The target is a DUF5776 domain-containing protein from Lactobacillales, possibly just one domain of it. Its binding site spans loops, strands and a little helix, and the binder is an antibody Fv. All structures and binding outcomes here are computed, and none has been measured.

Target sequence: VDSSDYTDGYYAVDKQNDDKYYRVIRHRGIVIYNSPIFDKKHAVGKIGSNSRIKVEKVVHYKGITRLYIGHGRYITANETWVNKE

Starting binder: VH: EVQLQESGPSLVKPSQTLSLTCSVTGDSVTNRAWSWIRKFPGNKLEYMGYIGYSGGTIYHPSLKSRISITRDTSKNQYYLQLNSVTTEDTATYYCASRNKQVWGAGTTVTVSS VL: DIVLTQSPATLSVTPGDSVSLSCRASQSVSGIVHWYQQKSHESPRLLIKYNSERSSGIPSRFSGSGSGTDFTLSINSVETEDFGMYFCQQRPNILSTFGGGTKLEIK

Folding the sequences together gives this model.
């Protein structure tokens, strides 16, 4: 799939998305950040592909969203990188 | 328990538009990503595309010029529209939950004069 | 494009035999595969999700294994109701692909 055809989005701030397990489906896994700001300074860990993670809530960040997983930690809310179960 | 049911015509003439409906029960159509998949004679499966949680769509490149997937939250349904069909579009069409790997029963569509 | 190659194309067995069905990806993508059984004129039935997790209600004689590019569905002691088509589906982060299928038939 060409990246120019990508029209996917992010999980919305909505109670139906909170307190749910999400499965990491991105081949290379995903990064855990200690801030909604996703840059090298805030990277604190990784979660491998095919791992499940409990998400406490979805939060807003600059026109998109992030998944809050507790203890000040955030991961991507990109619906093609994590699958809400 | 999520259940999906396809509906639409079983026969479509070449050059016409194929329109199918997937009725979803046991979950909200806005709560998940939803796919259309077809199985050709000879058992080859093709993933046609999906409509994501956000309402955005991703389509197989070979179909991008003539496919549309939409949804209607009030009816809890999502739809396939495939324009300008040919006999090579003859297949069994399935709707499926992308998130939960649950499929509908399928509906066979024949494209013939 | 990712190609999933299922082998063998046809597997003829007697009930009670144990078998393994192969699904090989042309390259490592998500590392995630689902396995389905499909009988004539029925919807695919999810057997194994996420490489090795049996779906609800699936008998323990079915198991899945593998990672990277090589995945296996195993059936210990095939039963008469197990005959039919088996498909693997890889789950990339955008579009899925399916293998060509393995037909499990009575010998």

HC and LC mark the binder's heavy and light chains, and residues without a chain label belong to the target. Numbering is sequential along each chain. Each trial starts from the reference, the best design so far, and is compared with it.

## Trial 1

What happens with HC A33K/G56F/I58Q and LC R91L?

Predicted binding is about the same, so the reference stays. HC K33 forms a salt bridge with E79 and HC F56 rests against D8, while HC 58 leaves Y6. LC 91 trades a hydrogen bond to N83 for contact with I25. The pose shifts, and gains and losses may cancel.

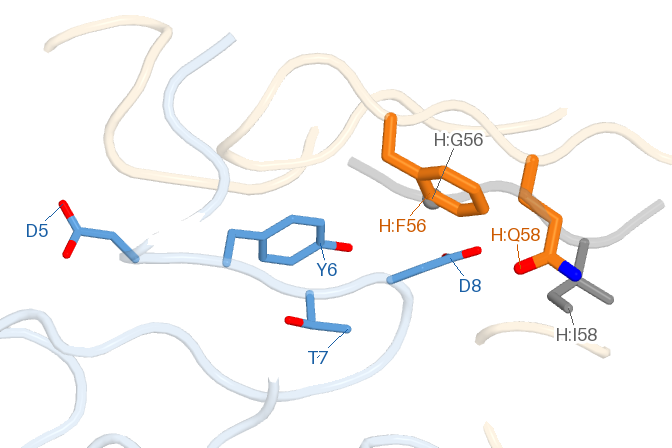
HC I58Q/G56F near target D5, Y6, T7 and D8, with old side chains gray, new ones orange and target residues blue. Here and below, any dashes link polar atoms that lie close in one sampled model; the text goes by what most predictions agree on, which may be fewer bonds.

## Trial 2

How does HC R32Y/Y53W with LC E53S/N93S fare?

It is predicted to bind worse and is dropped. HC Y32 lies against K84 and HC W53 spreads over Y10, Y11 and A12. However, LC 53 loses its salt bridge to R23, and HC S54 its hydrogen bonds to E79. The aromatic contact may not repay these polar losses.

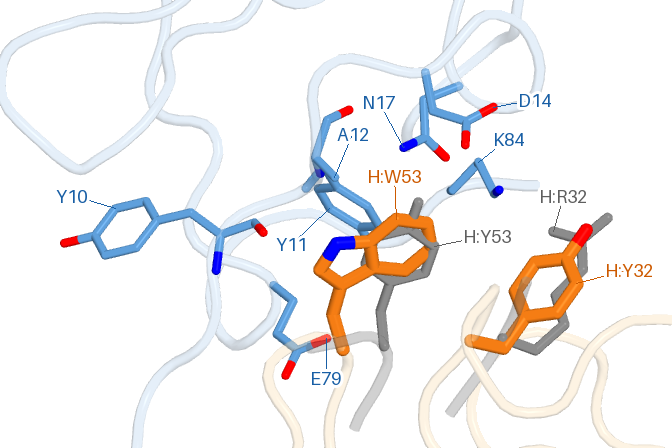
HC Y53W/R32Y near target Y10, Y11, E79 and K84.

## Trial 3

What does LC Y50G do?

Computed binding goes down sharply, and no reliable pose emerges. LC Y50, which is retained, sits against R23 and N50 and hydrogen-bonds to N83. Glycine has no side chain, so it probably leaves that surface uncovered.

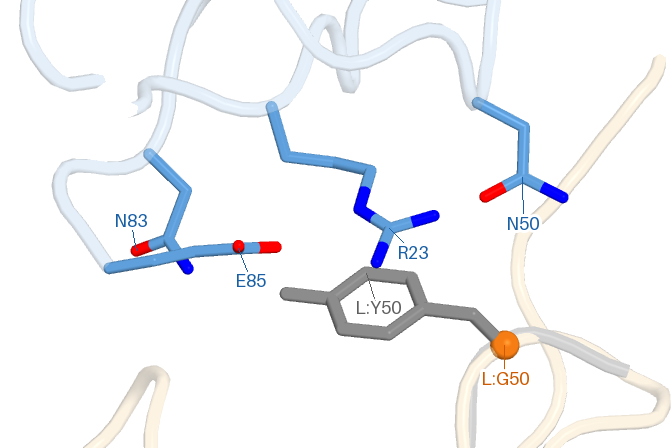
LC Y50G laid onto the earlier pose, near target R23, N50 and N83.

## Trial 4

What does HC Y53A do?

Predicted binding is stronger, and this becomes the reference. Alanine gives up the ring's contacts with Y11, A12 and N17 but keeps the backbone hydrogen bond to E79. Elsewhere, LC R91 meets I25, while contacts with D5 and Y6 disappear. The contacts do not readily explain the gain, though the ring may have crowded the site.

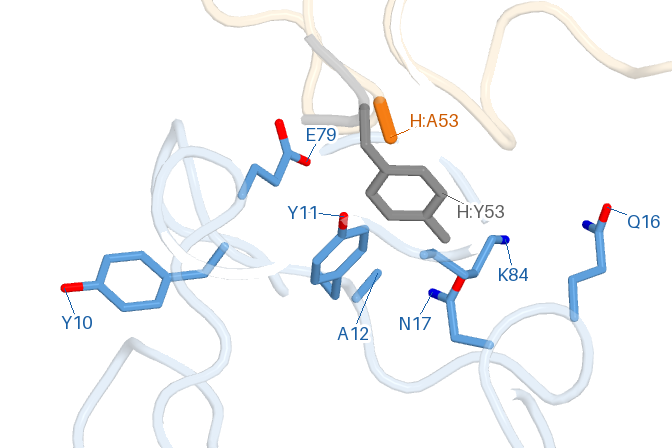
HC Y53A near target Y11, A12, N17 and E79.

## Trial 5

What follows from HC N99Y with LC R91P?

The pair is predicted to be severely damaging, gives no dependable pose and is discarded. In the reference, HC N99 hydrogen-bonds to N83 and the K84 backbone, and LC R91 also bonds to N83. A bulky ring and a proline probably disrupt this network, although their effects cannot be separated.

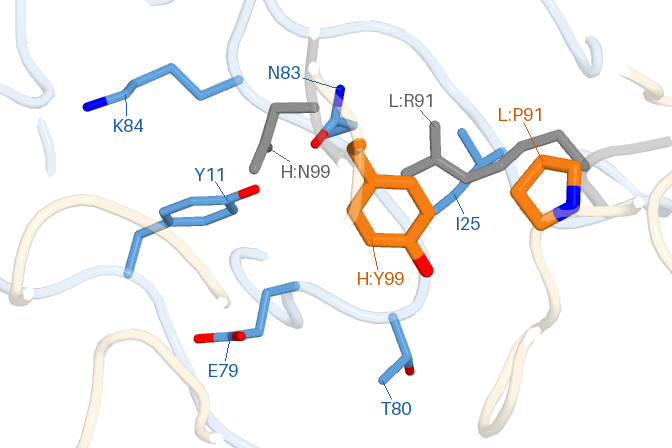
HC N99Y and LC R91P near target I25, N83 and K84.

## Trial 6

How does the design respond to HC Y50W/A53G and LC Y50N/I94E?

Predicted binding is much weaker, and the reference stands. HC W50 presses against E79 and T80, and LC N50 still touches R23. Yet LC 50, LC R91 and HC N99 all lose hydrogen bonds to N83, which new bonds from HC R98 apparently cannot offset.

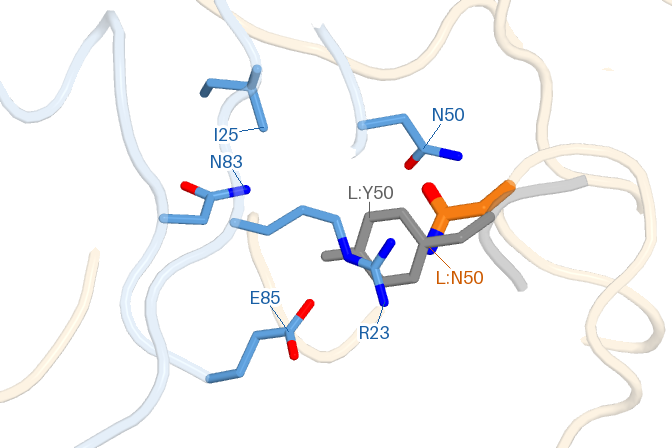
LC Y50N near target R23, N50 and N83.

## Trial 7

What is the effect of HC N31S/R32Y?

Computed binding goes up, and both replacements are carried forward. HC S31 hydrogen-bonds to Q16 and preserves the backbone bond to K84. HC Y32 lies along K84, where arginine had brought two positive charges together. Relief of that repulsion may help, but neither replacement is made alone.

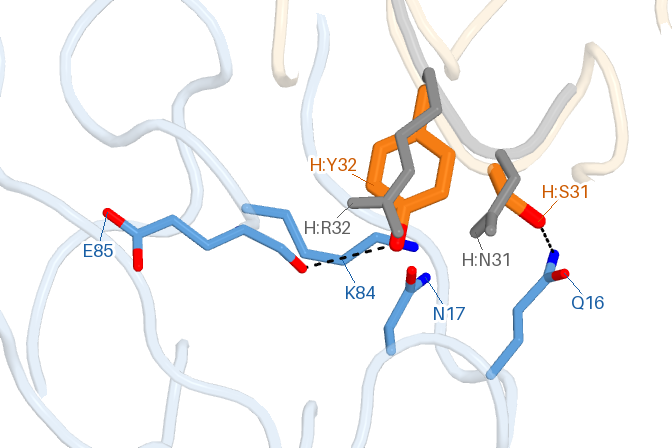
HC N31S/R32Y near target Q16, K84 and E85.

## Trial 8

What about HC Y32E?

This variant is predicted to bind far worse, so tyrosine stays. Glutamate might seem a natural partner for K84, but it finds no lasting contact, and HC N99 loses its hydrogen bonds to N83. The position seems to benefit more from a ring along the lysine than from an opposite charge.

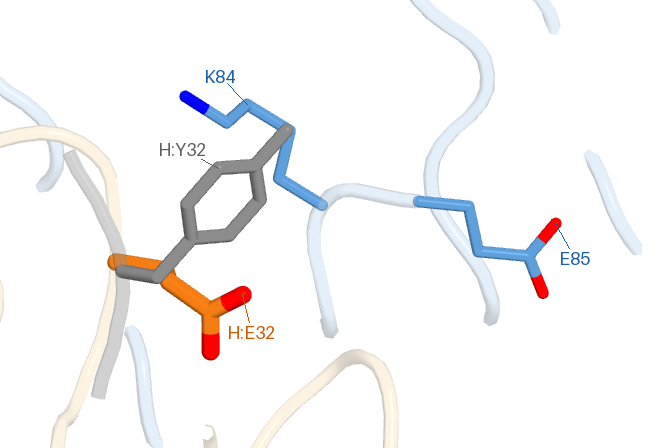
HC Y32E near target K84 and E85.

## Trial 9

What comes of HC G56L with LC G31S/I32F/P92Y?

The set is predicted to be advantageous and becomes the reference. In a shifted pose, HC L56 reaches G9, LC F32 takes over the contact with I25 and N50, and LC Y92 touches and hydrogen-bonds to H27. LC S31 only grazes N50. Fuller surface coverage may outweigh losses such as the bond from LC Y50 to N83.

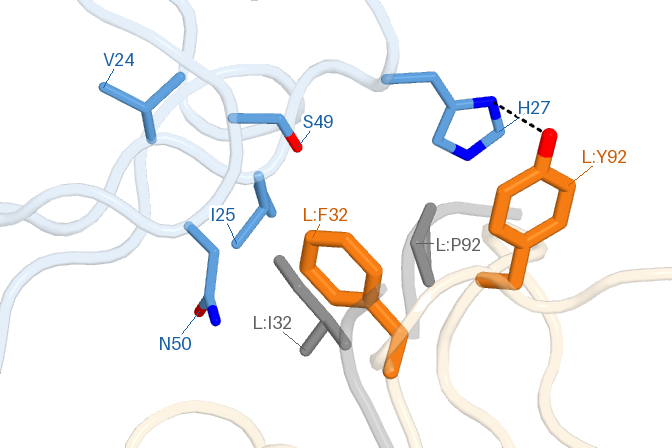
LC I32F/P92Y near target I25, H27 and N50.

## Trial 10

How does LC Y92V compare?

It is predicted to be tolerated, with little change, and the reference keeps tyrosine. Valine loses the contacts with H27, which suggests that they are not essential to the previous gain.

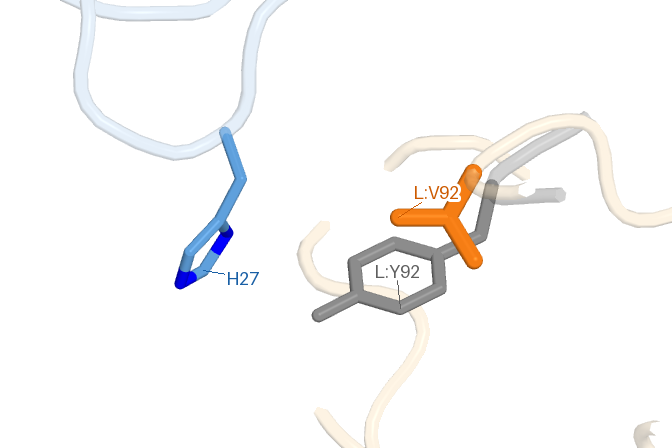
LC Y92V near target H27.

## Trial 11

What happens with HC Y32H/S54N and LC Y50W/Y92F?

Computed binding goes down steeply, and the set is dropped. HC H32 and LC W50 touch more of the target, but HC 54 loses its hydrogen bonds to E79 and LC 92 those to H27. Since the H27 bonds appear dispensable, the loss at E79 is the likelier of the two to matter.

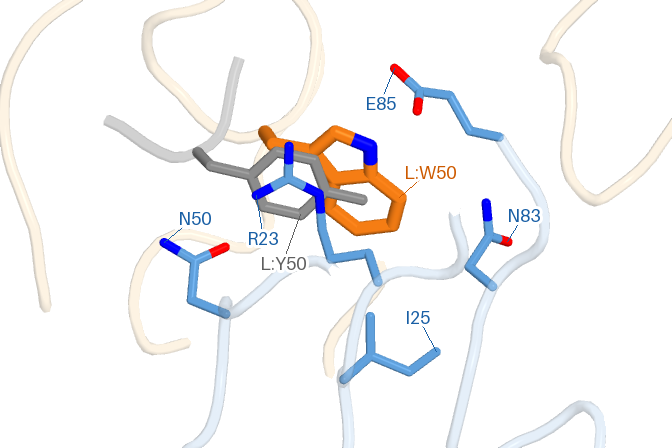
LC Y50W near target R23, I25 and N83.

## Trial 12

How does HC Y32D/G52H with LC F32N/Y92Q fare?

Predicted binding is far weaker, with no trustworthy pose, so nothing is kept. The rings facing K84, I25, N50 and H27 give way to smaller polar groups, while HC H52 adds bulk near E79. Lost packing and crowding could both contribute.

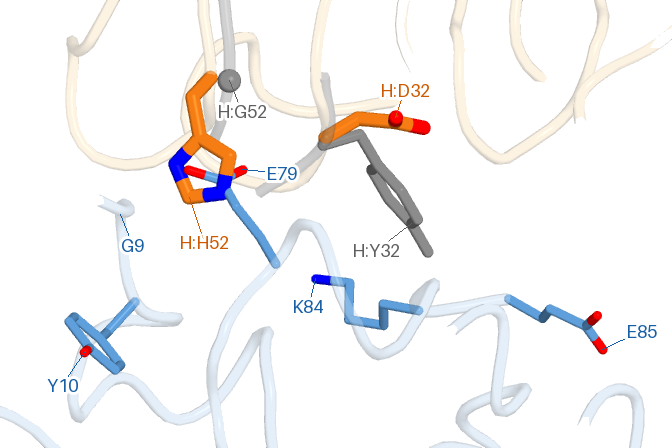
HC G52H/Y32D laid onto the earlier pose, near target E79 and K84.

## Trial 13

What is the effect of HC S54N/N99Q?

The pair is predicted to be highly damaging and is set aside, with no convincing pose found. Both side chains remain polar but grow longer. The reference's hydrogen bonds to E79, N83 and K84 may depend on exact reach.

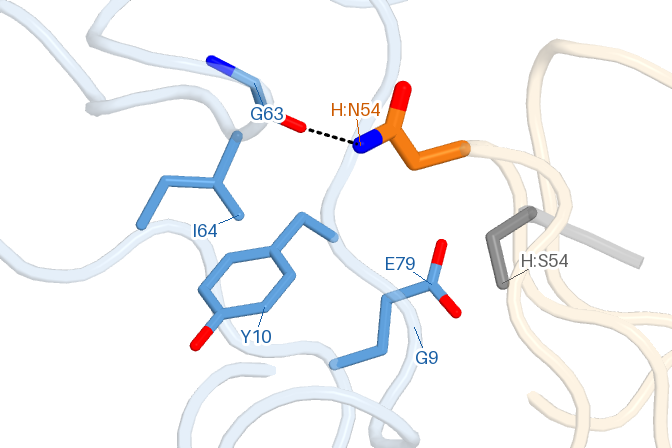
HC S54N near target G9, Y10 and E79.

## Trial 14

What follows from HC S31N/N99D/K100V with LC R91Y?

The design is predicted to bind much worse, and the reference holds. HC N31 turns to D14 and N17, HC D99 keeps only part of the network at N83 and K84, and LC Y91 merely brushes N83. HC S54 also loses its bonds to E79. New contacts elsewhere, including a salt bridge from HC D27 to K84, apparently fail to compensate.

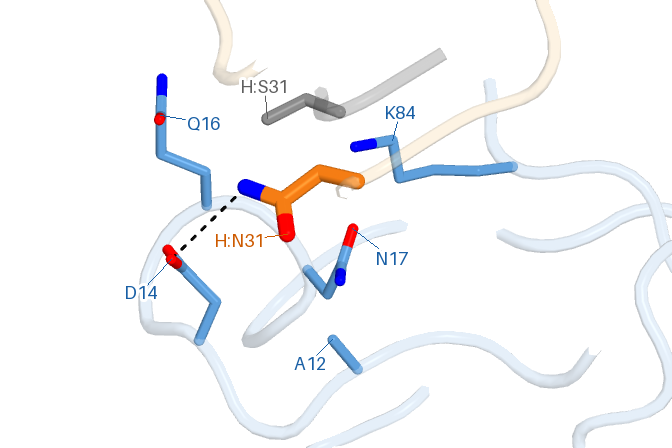
HC S31N near target D14, Q16 and N17.

## Trial 15

What does HC Y32N/G52F do?

Predicted binding is much weaker, and neither replacement is adopted. HC F52 gains contact with E79 and T80, but HC N32 scarcely reaches K84 and HC A53 loses a contact with Y11. The missing ring, the added bulk or both may be responsible.

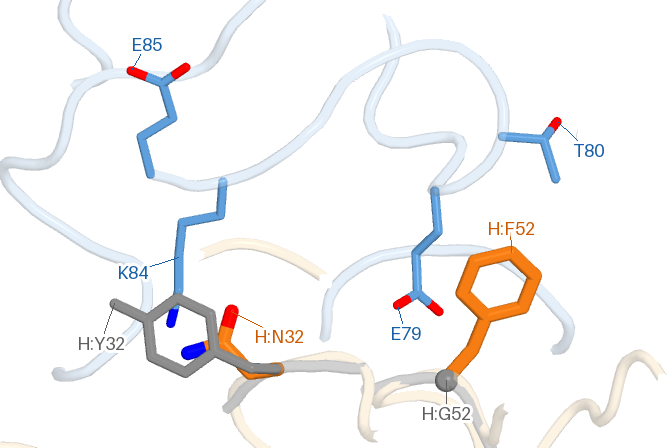
HC G52F/Y32N near target E79, T80 and K84.

## The best design and its lessons

The design from trial 9 is the best overall and is predicted to bind far better than the start. It carries HC N31S/R32Y/Y53A/G56L and LC G31S/I32F/P92Y.

Final binder: VH: EVQLQESGPSLVKPSQTLSLTCSVTGDSVTSYAWSWIRKFPGNKLEYMGYIGASGLTIYHPSLKSRISITRDTSKNQYYLQLNSVTTEDTATYYCASRNKQVWGAGTTVTVSS VL: DIVLTQSPATLSVTPGDSVSLSCRASQSVSSFVHWYQQKSHESPRLLIKYNSERSSGIPSRFSGSGSGTDFTLSINSVETEDFGMYFCQQRYNILSTFGGGTKLEIK

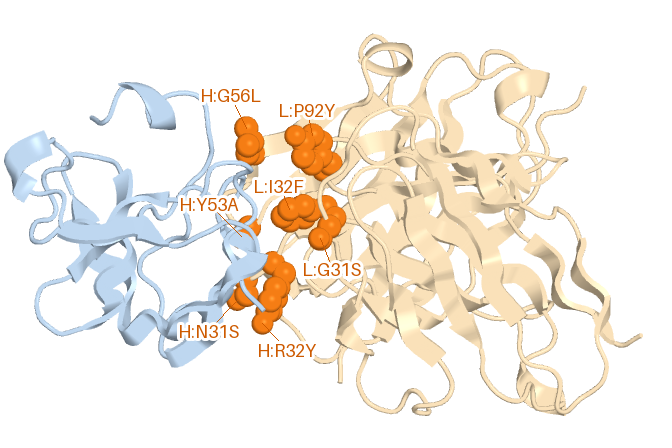
The final complex, with the target pale blue, the binder pale orange and side chains that differ from the start as orange spheres.

The clearest lessons come from single replacements. The predictions favor tyrosine over glutamate at HC 32 beside K84, tyrosine over glycine at LC 50 beside R23, and alanine over tyrosine at HC 53, whose backbone bonds to E79. LC 92 accepts either tyrosine or valine.

Combined replacements give less certain guidance. The favored designs keep short polar side chains at HC S31, HC S54 and HC N99, which hydrogen-bond to Q16, E79, N83 and K84. LC R91 also bonds to N83, and acidic LC E53 pairs with R23. Around these, hydrophobic LC F32 covers I25 and N50, HC L56 meets G9, and LC I94 meets T80.

The predictions argue against removing the rings at HC 32 and LC 50 and, more tentatively, against enlarging HC 52, HC 54 or HC 99. They generally favor preserving the hydrogen bonds to E79 and N83 over adding contacts at their expense.